Biochemist: The target is a DUF2190 family protein from Eubacteriales, or possibly one domain of it: MQRNTAETLSEMLYVGVKNNTKIFQGHIVALENGKAVPASKSENLIIVGRAEETVTGGYINVKRGVFLYENDTENPLNETHILKECYIKDSITVTSNATATSVAGKVIGFEDGQVKVEIK

The starting design is a 92-residue minibinder: NAREEMERFFEELFEELREAMKRYGLDNDRYFNKVERRLEMKRDFAEFELERLEEENGDGDPESIRSEIRELMSEVSDMFDKQMEKLAEKAQ

A model of the two together, with the target as the first chain:
């Protein structure tokens, strides 16, 4: 039996950016008190997705999906982490170290030294 | 000054990437664009880090700031060299 299910490849969110805060296109975006900020090593952040544009303040389009991010050289992700959670090291880097940080997403794979991170 | 050195470093890498595209006849593109976007992401992050370090070390050790930026540039250089090798292999 074959099931025909609709697939959503991405979800776009349009969120307010914290005053005087710059977010670069491609970087991981988090929510801090309901406002978009660059992801950082901080507990209890809600990770939204990938910034689709560079802005300072105002509003930003953020995309959810599967994206490539850098692998932490100190606490790297590897094949043993596939389909497990990875964590934020900084706005472009994910880590295997869960200490004092937030979940970034799920490890789907690797490409050219980068981590495929599913943010849904 | 660290900012000018960092800016020149990235400018030279972008120029090298463009020269490789011309040299290998890579019209496309997808892989070139992926490498370009990754390099842009690294440049923007380096700028963000430099600003953070300058704020944290306003009356701190300038050599410490220079050392951290140089280490970041070294990591970018290593990543870039690997991508350039793959571009060359792709063209062959």
């Amino acid at each position: 039996m074959q099931r025909n299910t609709a697939e959503t490849l991405s979800e776009m969110l349009y969120v307010g950016v914290k005053n005087n805060t710059k977010i670069f296109q491609g970087h991981i975006v988090a929510l801090e008190n309901g406002k978009a900020v660059p992801a950082s090593k901080s507990e209890n952040l809600i990770i939204v997705g990938r910034a689709e544009e560079t802005v300072t303040g105002g509003y930003i389009n953020v995309k959810r999906g599967v994206f490539l991010y850098e692998n932490d050289t100190e606490n790297p992700l590897n094949e043993t982490h596939i389909l497990k959670e990875c964590y934020i090291k900084d706005s472009i880097t994910v880590t295997s170290n869960a200490t004092a940080t937030s979940v970034a997403g799920k490890v789907i794979g690797f490409e050219d030294g980068q981590v495929k991170v599913e943010i849904k | 000054n660290a900012r000018e050195e960092m800016e020149r470093f990235f400018e030279e890498l972008f120029e090298e990437l463009r020269e490789a595209m011309k040299r290998y006849g890579l019209d496309n593109d997808r892989y070139f664009n992926k490498v370009e976007r990754r390099l842009e992401m690294k440049r923007d992050f380096a700028e963000f880090e430099l600003e953070r370090l300058e704020e944290e070390n306003g009356d701190g050790d300038p050599e410490s700031i220079r050392s951290e930026i140089r280490e970041l540039m070294s990591e970018v250089s290593d990543m870039f060299d690997k991508q350039m090798e793959k571009l060359a292999e792709k063209a062959q």

How does it sit?

Structural biologist: Every structure and binding verdict here is a prediction, untested by experiment. The binder lays helix 2 across the target's strands and loops. Its K34 forms salt bridges with target E111 and D112. Its R38 pairs with target E70, hydrogen-bonds to the D112 backbone and rests on Q114. Binder M41 meets target Y69 and I92, K42 meets E70 and I92, D44 lies against F24, and F45 covers D90 and I92. From helix 3, K86 pairs with target D112.

Biochemist: All replacements are in the binder, and each variant is built on and compared with the running best. What about K42A+D44T, where K42 has a salt bridge to target E70 and D44 touches target F24?

Structural biologist: It is predicted to bind far worse, with no reliable placement on the target. Losing the lysine's charge and reach could matter, as could the threonine, which suits helices poorly.

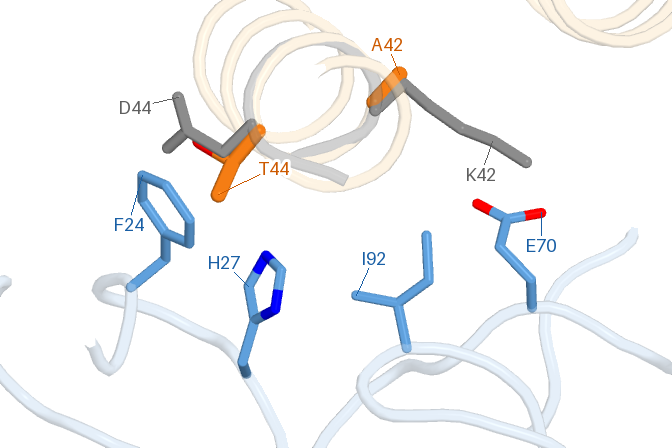
K42A+D44T laid onto the earlier pose near target F24, H27, E70 and I92, with old side chains gray, new ones orange and target residues blue. Only one of the repeated predictions is pictured each time, with dashes for its possible hydrogen bonds; the description keeps to bonds found in a majority of the models.

Biochemist: And M6A+G58K, in helix 1 and a loop, neither in steady contact with the target?

Structural biologist: The modelled interface improves, making this the running best. Neither new residue makes steady contact, but binder E47 gains a salt bridge to target K22. Any effect is presumably indirect.

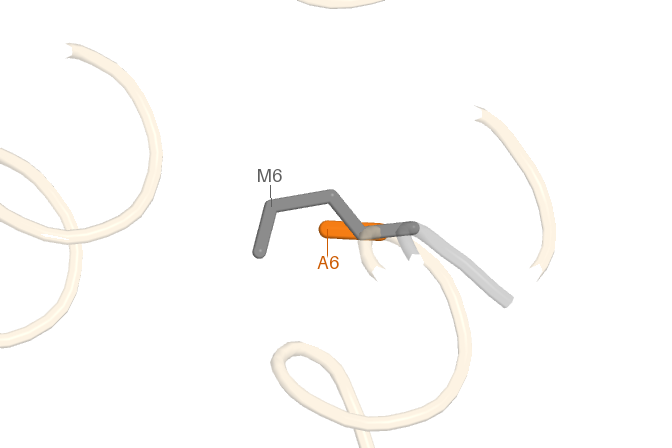
M6A, with no target residue close enough to draw.

Biochemist: In R38E+F45M, R38 holds target E70, D112 and Q114, while F45 now lies on H27, D90 and I92. What happens?

Structural biologist: The pair is predicted to be very harmful, and the docking becomes uncertain. Glutamate would face an acidic patch, so repulsion is plausible, though the methionine may contribute.

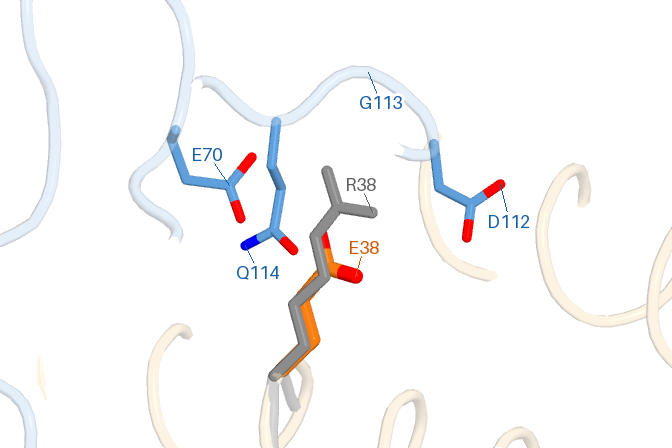
R38E laid onto the earlier pose beside target E70, D112 and Q114.

Biochemist: R38K+M41K+F45L+F48L changes those two positions, plus M41 on target Y69 and I92, and F48 on target P38. How does it fare?

Structural biologist: Far worse in the prediction, without a trustworthy pose. Lysine at 41 would bring charge to a nonpolar contact, and at 38 it offers fewer hydrogen bonds than arginine, but no single replacement can be blamed.

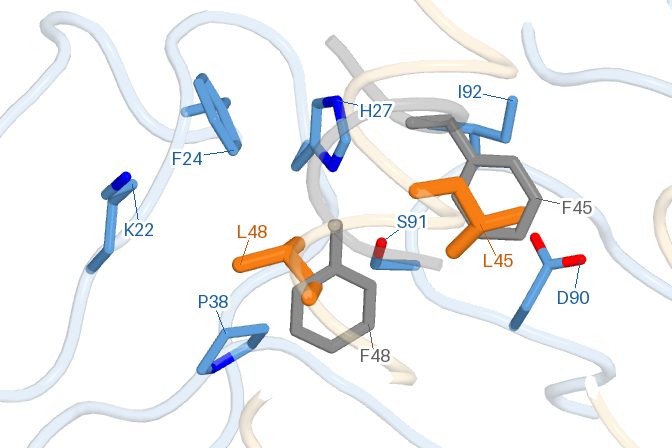
F45L and F48L near target F24, H27, P38, D90 and I92.

Biochemist: What of E47W+K86H? E47 pairs with target K22 and touches F24, and K86 pairs with target D112.

Structural biologist: The modelled interface deteriorates. Neither new side chain keeps a steady contact, so the lost charge pairs are a likely cost.

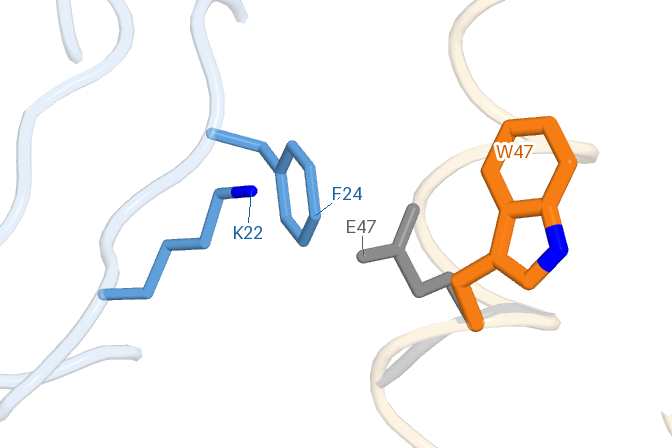
E47W near target K22 and F24.

Biochemist: Take R38N+K42N+D44F+F45K. R38 and K42 both pair with target E70, D44 touches F24, and F45 covers the I92 patch.

Structural biologist: It is predicted to bind much worse and finds no dependable position. Short, neutral asparagines probably serve E70 poorly, and lysine may be unwelcome over I92, but the effects are entangled.

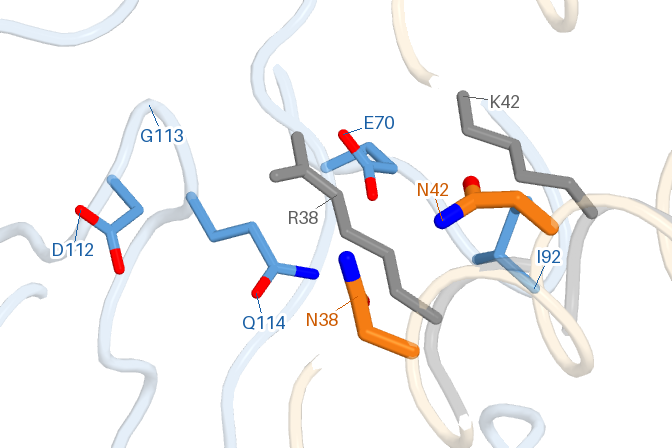
R38N and K42N laid onto the earlier pose near target E70, I92, D112 and Q114.

Biochemist: And F45L+G60R? F45 lies on target H27, D90 and I92, while loop residue G60 has no steady partner.

Structural biologist: This is predicted to be helpful and becomes the running best. L45 keeps D90 and I92 but leaves H27, which binder D44 now touches and hydrogen-bonds to. Binder F48 reaches target K22, while the salt bridges from K42 and E47 disappear. The smaller leucine may let the helix settle differently, though R60 could contribute without steady contact.

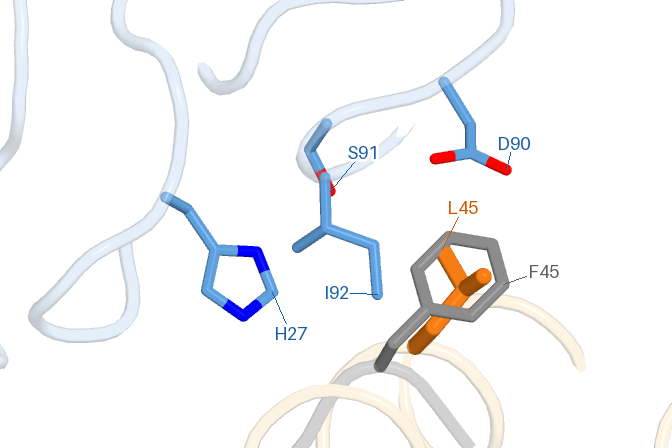
F45L beside target H27, D90 and I92.

Biochemist: In L13F+D44E, L13 in helix 1 has no steady target contact, and D44 touches target F24 and hydrogen-bonds to H27. What is the result?

Structural biologist: The modelled interface deteriorates sharply. E44 keeps F24 and the hydrogen bond, and binder E47 regains target K22. However, binder M41 loses Y69, F48 loses H27, and E51 loses a salt bridge to K22. A bulkier residue at 13 might disturb the binder's own packing, but the cause is unclear.

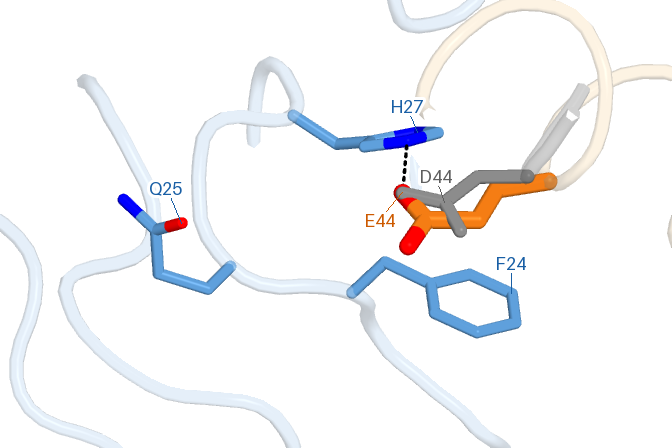
D44E near target F24, Q25 and H27.

Biochemist: What about M21K+R37Y+D44E+R52D? Of these, only D44 steadily touches the target, at F24 and H27.

Structural biologist: It is predicted to bind better and takes over as the running best. E44 behaves as in the previous variant, the same Y69 and H27 packing is lost, and binder E75 gains a hydrogen bond to target T73. The other new residues make no steady contact. Since D44E appears in opposite outcomes, its companions probably decide the difference.

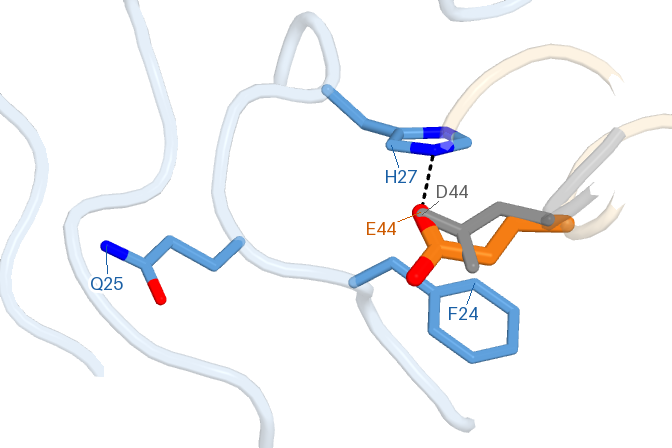
D44E alongside target F24, Q25 and H27.

Biochemist: Consider K34V+M41Y+F48L+M79H. K34 pairs with target E111 and D112, M41 now rests on G26, H27 and I92, F48 covers F24 and P38, and M79 grazes E70.

Structural biologist: The set is predicted to be very harmful, leaving no convincing pose. Valine cannot form salt bridges, tyrosine may crowd position 41, and leucine offers less surface at 48. Any of these could be responsible.

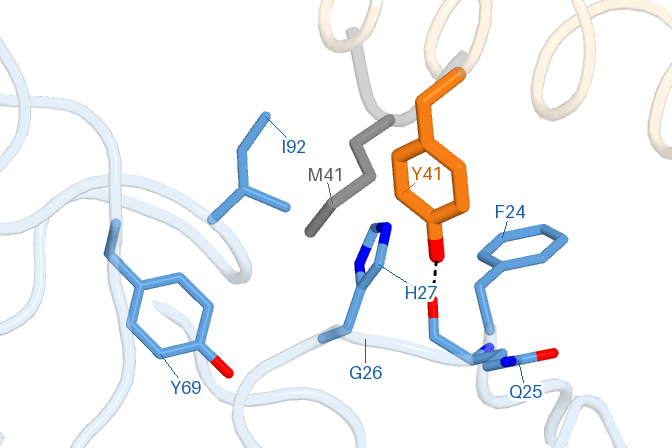
M41Y near target G26, H27, Y69 and I92.

Biochemist: And Y31N+K34N+L45W+K86L? Y31 brushes target D112, K34 and K86 both pair with it, K34 also holds E111, and L45 lies on D90 and I92.

Structural biologist: Predicted binding is worse. W45 keeps its partners and hydrogen-bonds to D90, and binder R30 picks up E111. But N34 only grazes target Q114, and N31 and L86 make no steady contact. Losing the lysines around D112 plausibly outweighs the gains.

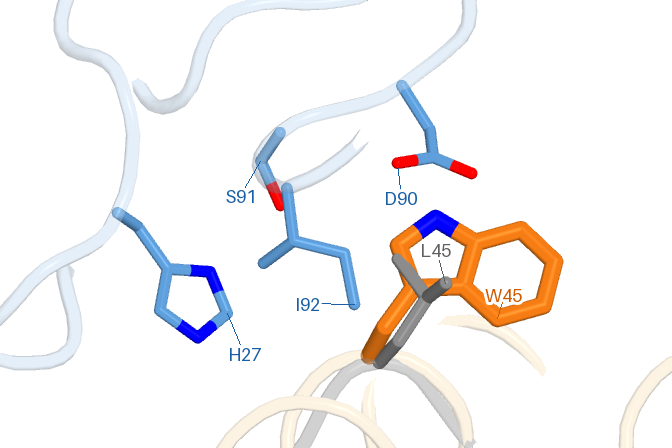
L45W beside target H27, D90 and I92.

Biochemist: R38Q+E75I changes the arginine on target E70, D112 and Q114, and the glutamate bonded to target T73. How does that go?

Structural biologist: The modelled interface deteriorates greatly. Q38 touches and hydrogen-bonds to Q114 but loses E70 and the D112 backbone, while I75 scarcely meets T73. I suspect the missing arginine most, though it is not changed alone.

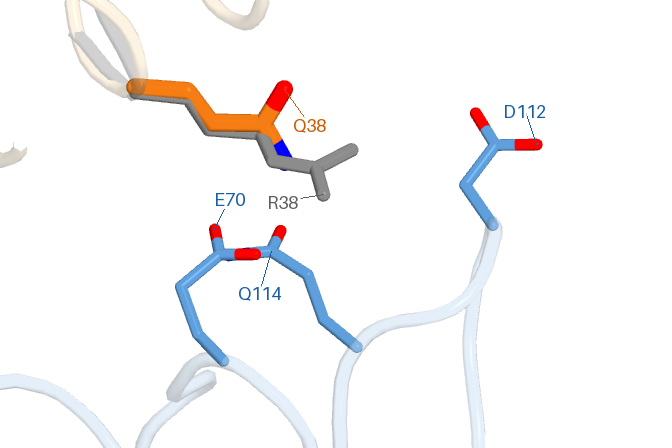
R38Q near target E70, D112 and Q114.

Biochemist: What about R38H+M41W+K42H+L45R? R38 and K42 contact target E70, and M41, K42 and L45 all touch I92.

Structural biologist: It is predicted to bind far worse, and its placement is unreliable. Histidines are shorter and mostly neutral, while tryptophan and arginine would add bulk and charge around I92, so several mismatches are possible.

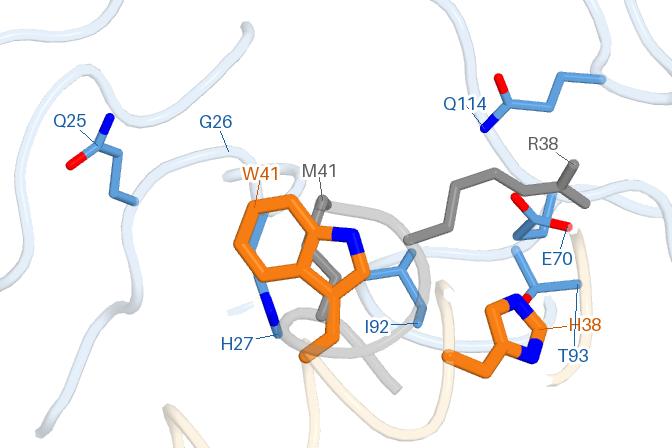
M41W and R38H near target G26, H27, E70, I92 and Q114.

Biochemist: In M41L+E75L, M41 rests on target G26, H27 and I92, and E75 hydrogen-bonds to T73. What follows?

Structural biologist: The pair is predicted to be harmless, about level with the running best, which stays. L41 keeps only I92, L75 just brushes T73, and binder K42 recovers its salt bridge to target E70. Leucine seems adequate at 41, and the T73 bond looks dispensable, unless the recovered bridge masks a cost.

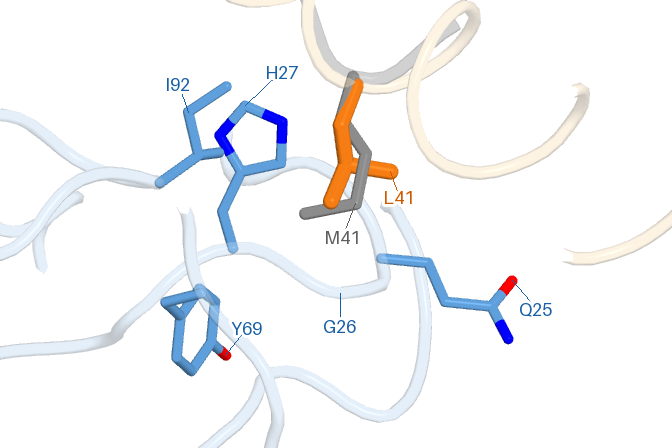
M41L near target G26, H27, Y69 and I92.

Biochemist: And E44D+L45H+P62M+R70E? E44 contacts target F24 and H27, L45 contacts D90 and I92, and binder P62 and R70 in helix 3 have no steady partners.

Structural biologist: This one is predicted to be harmful. D44 keeps F24 but loses the H27 bond, H45 keeps its partners and hydrogen-bonds to D90, and the helix 3 replacements make no steady contact. Binder Y31, M41 and F48 gain target D112, Y69 and H27 respectively, while K42 loses I92 and E75 loses T73. A polar ring may suit I92 less well than leucine, but the changes are mixed.

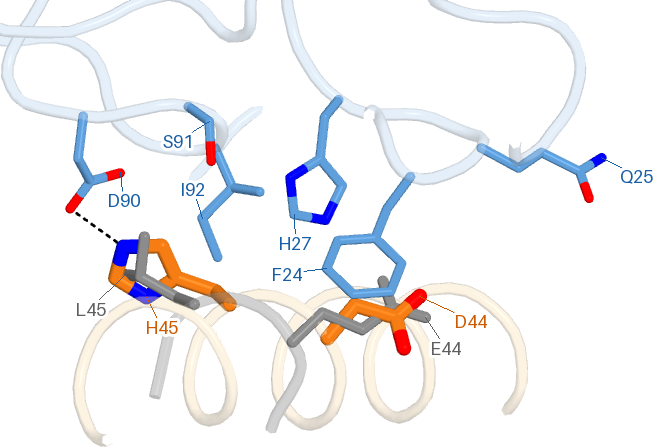
L45H and E44D near target F24, H27, D90 and I92.

Biochemist: How about F48Y+K86R, with F48 on target F24 and P38, and K86 paired with D112?

Structural biologist: The modelled interface is essentially unchanged, so the running best stands. Y48 keeps its packing, reaches target K22 and hydrogen-bonds to the backbone of K22 and F24. R86 has no steady contact. Either a gain offsets a loss, or neither matters much.

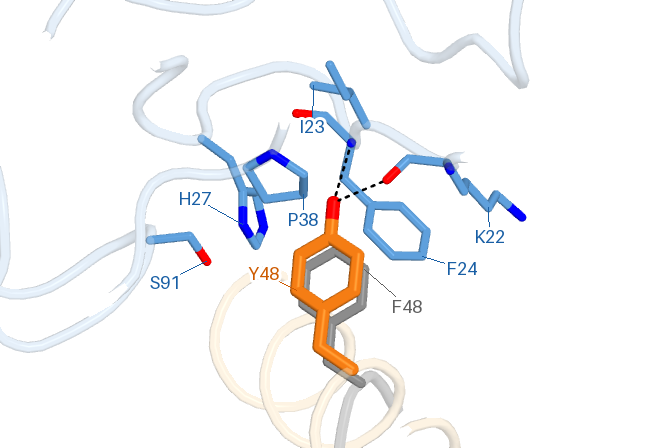
F48Y beside target K22, F24 and P38.

Biochemist: E44A+E75G replaces the glutamates hydrogen-bonded to target H27 and T73. What does that do?

Structural biologist: It is predicted to be very harmful. A44 still touches target F24, but both bonds go and G75 has no steady contact. Since leucine is tolerated at 75, the likelier causes are the lost H27 bond or glycine loosening helix 3.

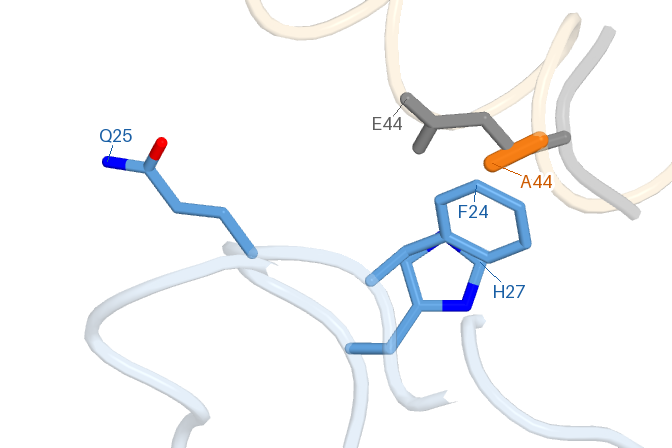
E44A near target F24, Q25 and H27.

Biochemist: And K34Y+K42E, where K34 pairs with target E111 and D112, and K42 lies against E70 and I92?

Structural biologist: Predicted binding is far worse, with no credible pose. Both positive charges vanish from an acidic surface, and E42 would probably repel target E70.

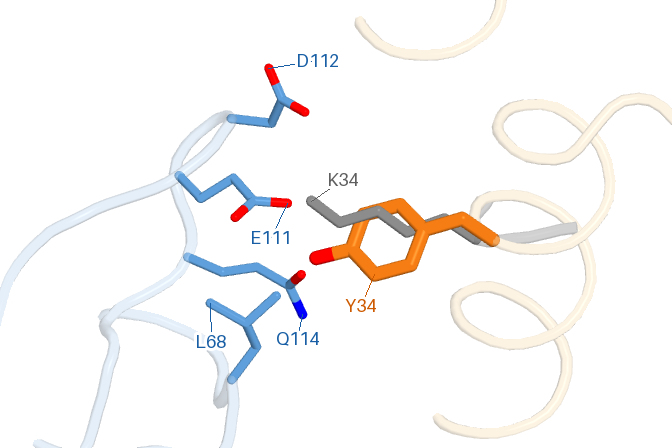
K34Y laid onto the earlier pose near target L68, E111, D112 and Q114.

Biochemist: What about R38K+L45V, with R38 on target E70, D112 and Q114, and L45 on D90 and I92?

Structural biologist: The modelled interface deteriorates severely. V45 keeps both partners, but K38 only skims the arginine's. Charge alone seems insufficient, probably because arginine's broad, forked tip can bond in several directions. Valine's poor fit in helices may add to the loss.

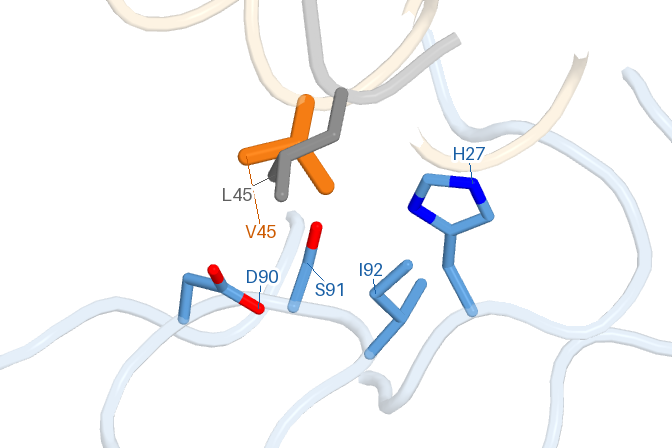
L45V beside target H27, D90 and I92.

Biochemist: Which design is best overall?

Structural biologist: The one carrying M6A+G58K, F45L+G60R and M21K+R37Y+D44E+R52D. It is predicted to bind far better than the start, with a confidently modelled interface. Of the replaced positions, only 44 and 45 steadily touch the target, so contacts explain just part of the gain.

Its sequence is: NAREEAERFFEELFEELREAKKRYGLDNDRYFNKVEYRLEMKRELAEFELEDLEEENKDRDPESIRSEIRELMSEVSDMFDKQMEKLAEKAQ

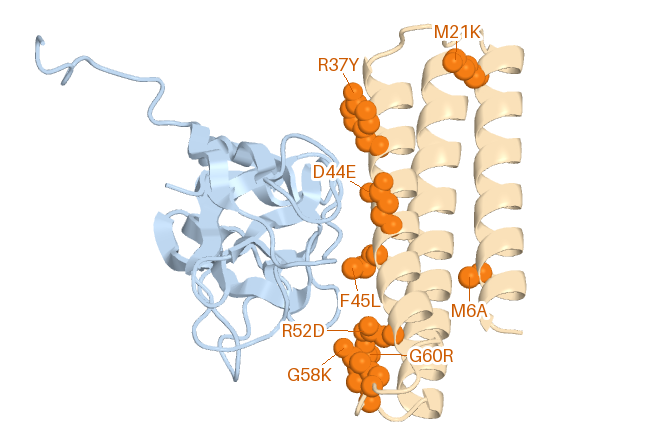
The final complex, with the target pale blue, the binder pale orange and side chains that differ from the start as orange spheres.

Biochemist: So what does this target want from a binder?

Structural biologist: The predictions favor a helix that brings positive charge to the target's acidic patch and nonpolar side chains to the surface beside it. Binder R38 serves target E70, the D112 backbone and Q114, K34 serves E111 and D112, and K42 lies across E70 and I92. Every variant replacing one of these fares worse, although always alongside other replacements.

Around target I92, they favor methionine or leucine at binder position 41 and leucine at 45. Position 44 suits an acidic residue that can hydrogen-bond to target H27, and 48 suits phenylalanine or tyrosine over F24 and P38. The helix 3 contacts from E75 and K86 look more negotiable.

The things to avoid, on these predictions, are acidic or neutral residues at 34, 38 and 42, even lysine at 38, charge or large rings at 41, charged or polar residues at 45, and probably glycine within helix 3. An extra hydrogen bond is not enough reason to give up the charge pairing and nonpolar fit along helix 2.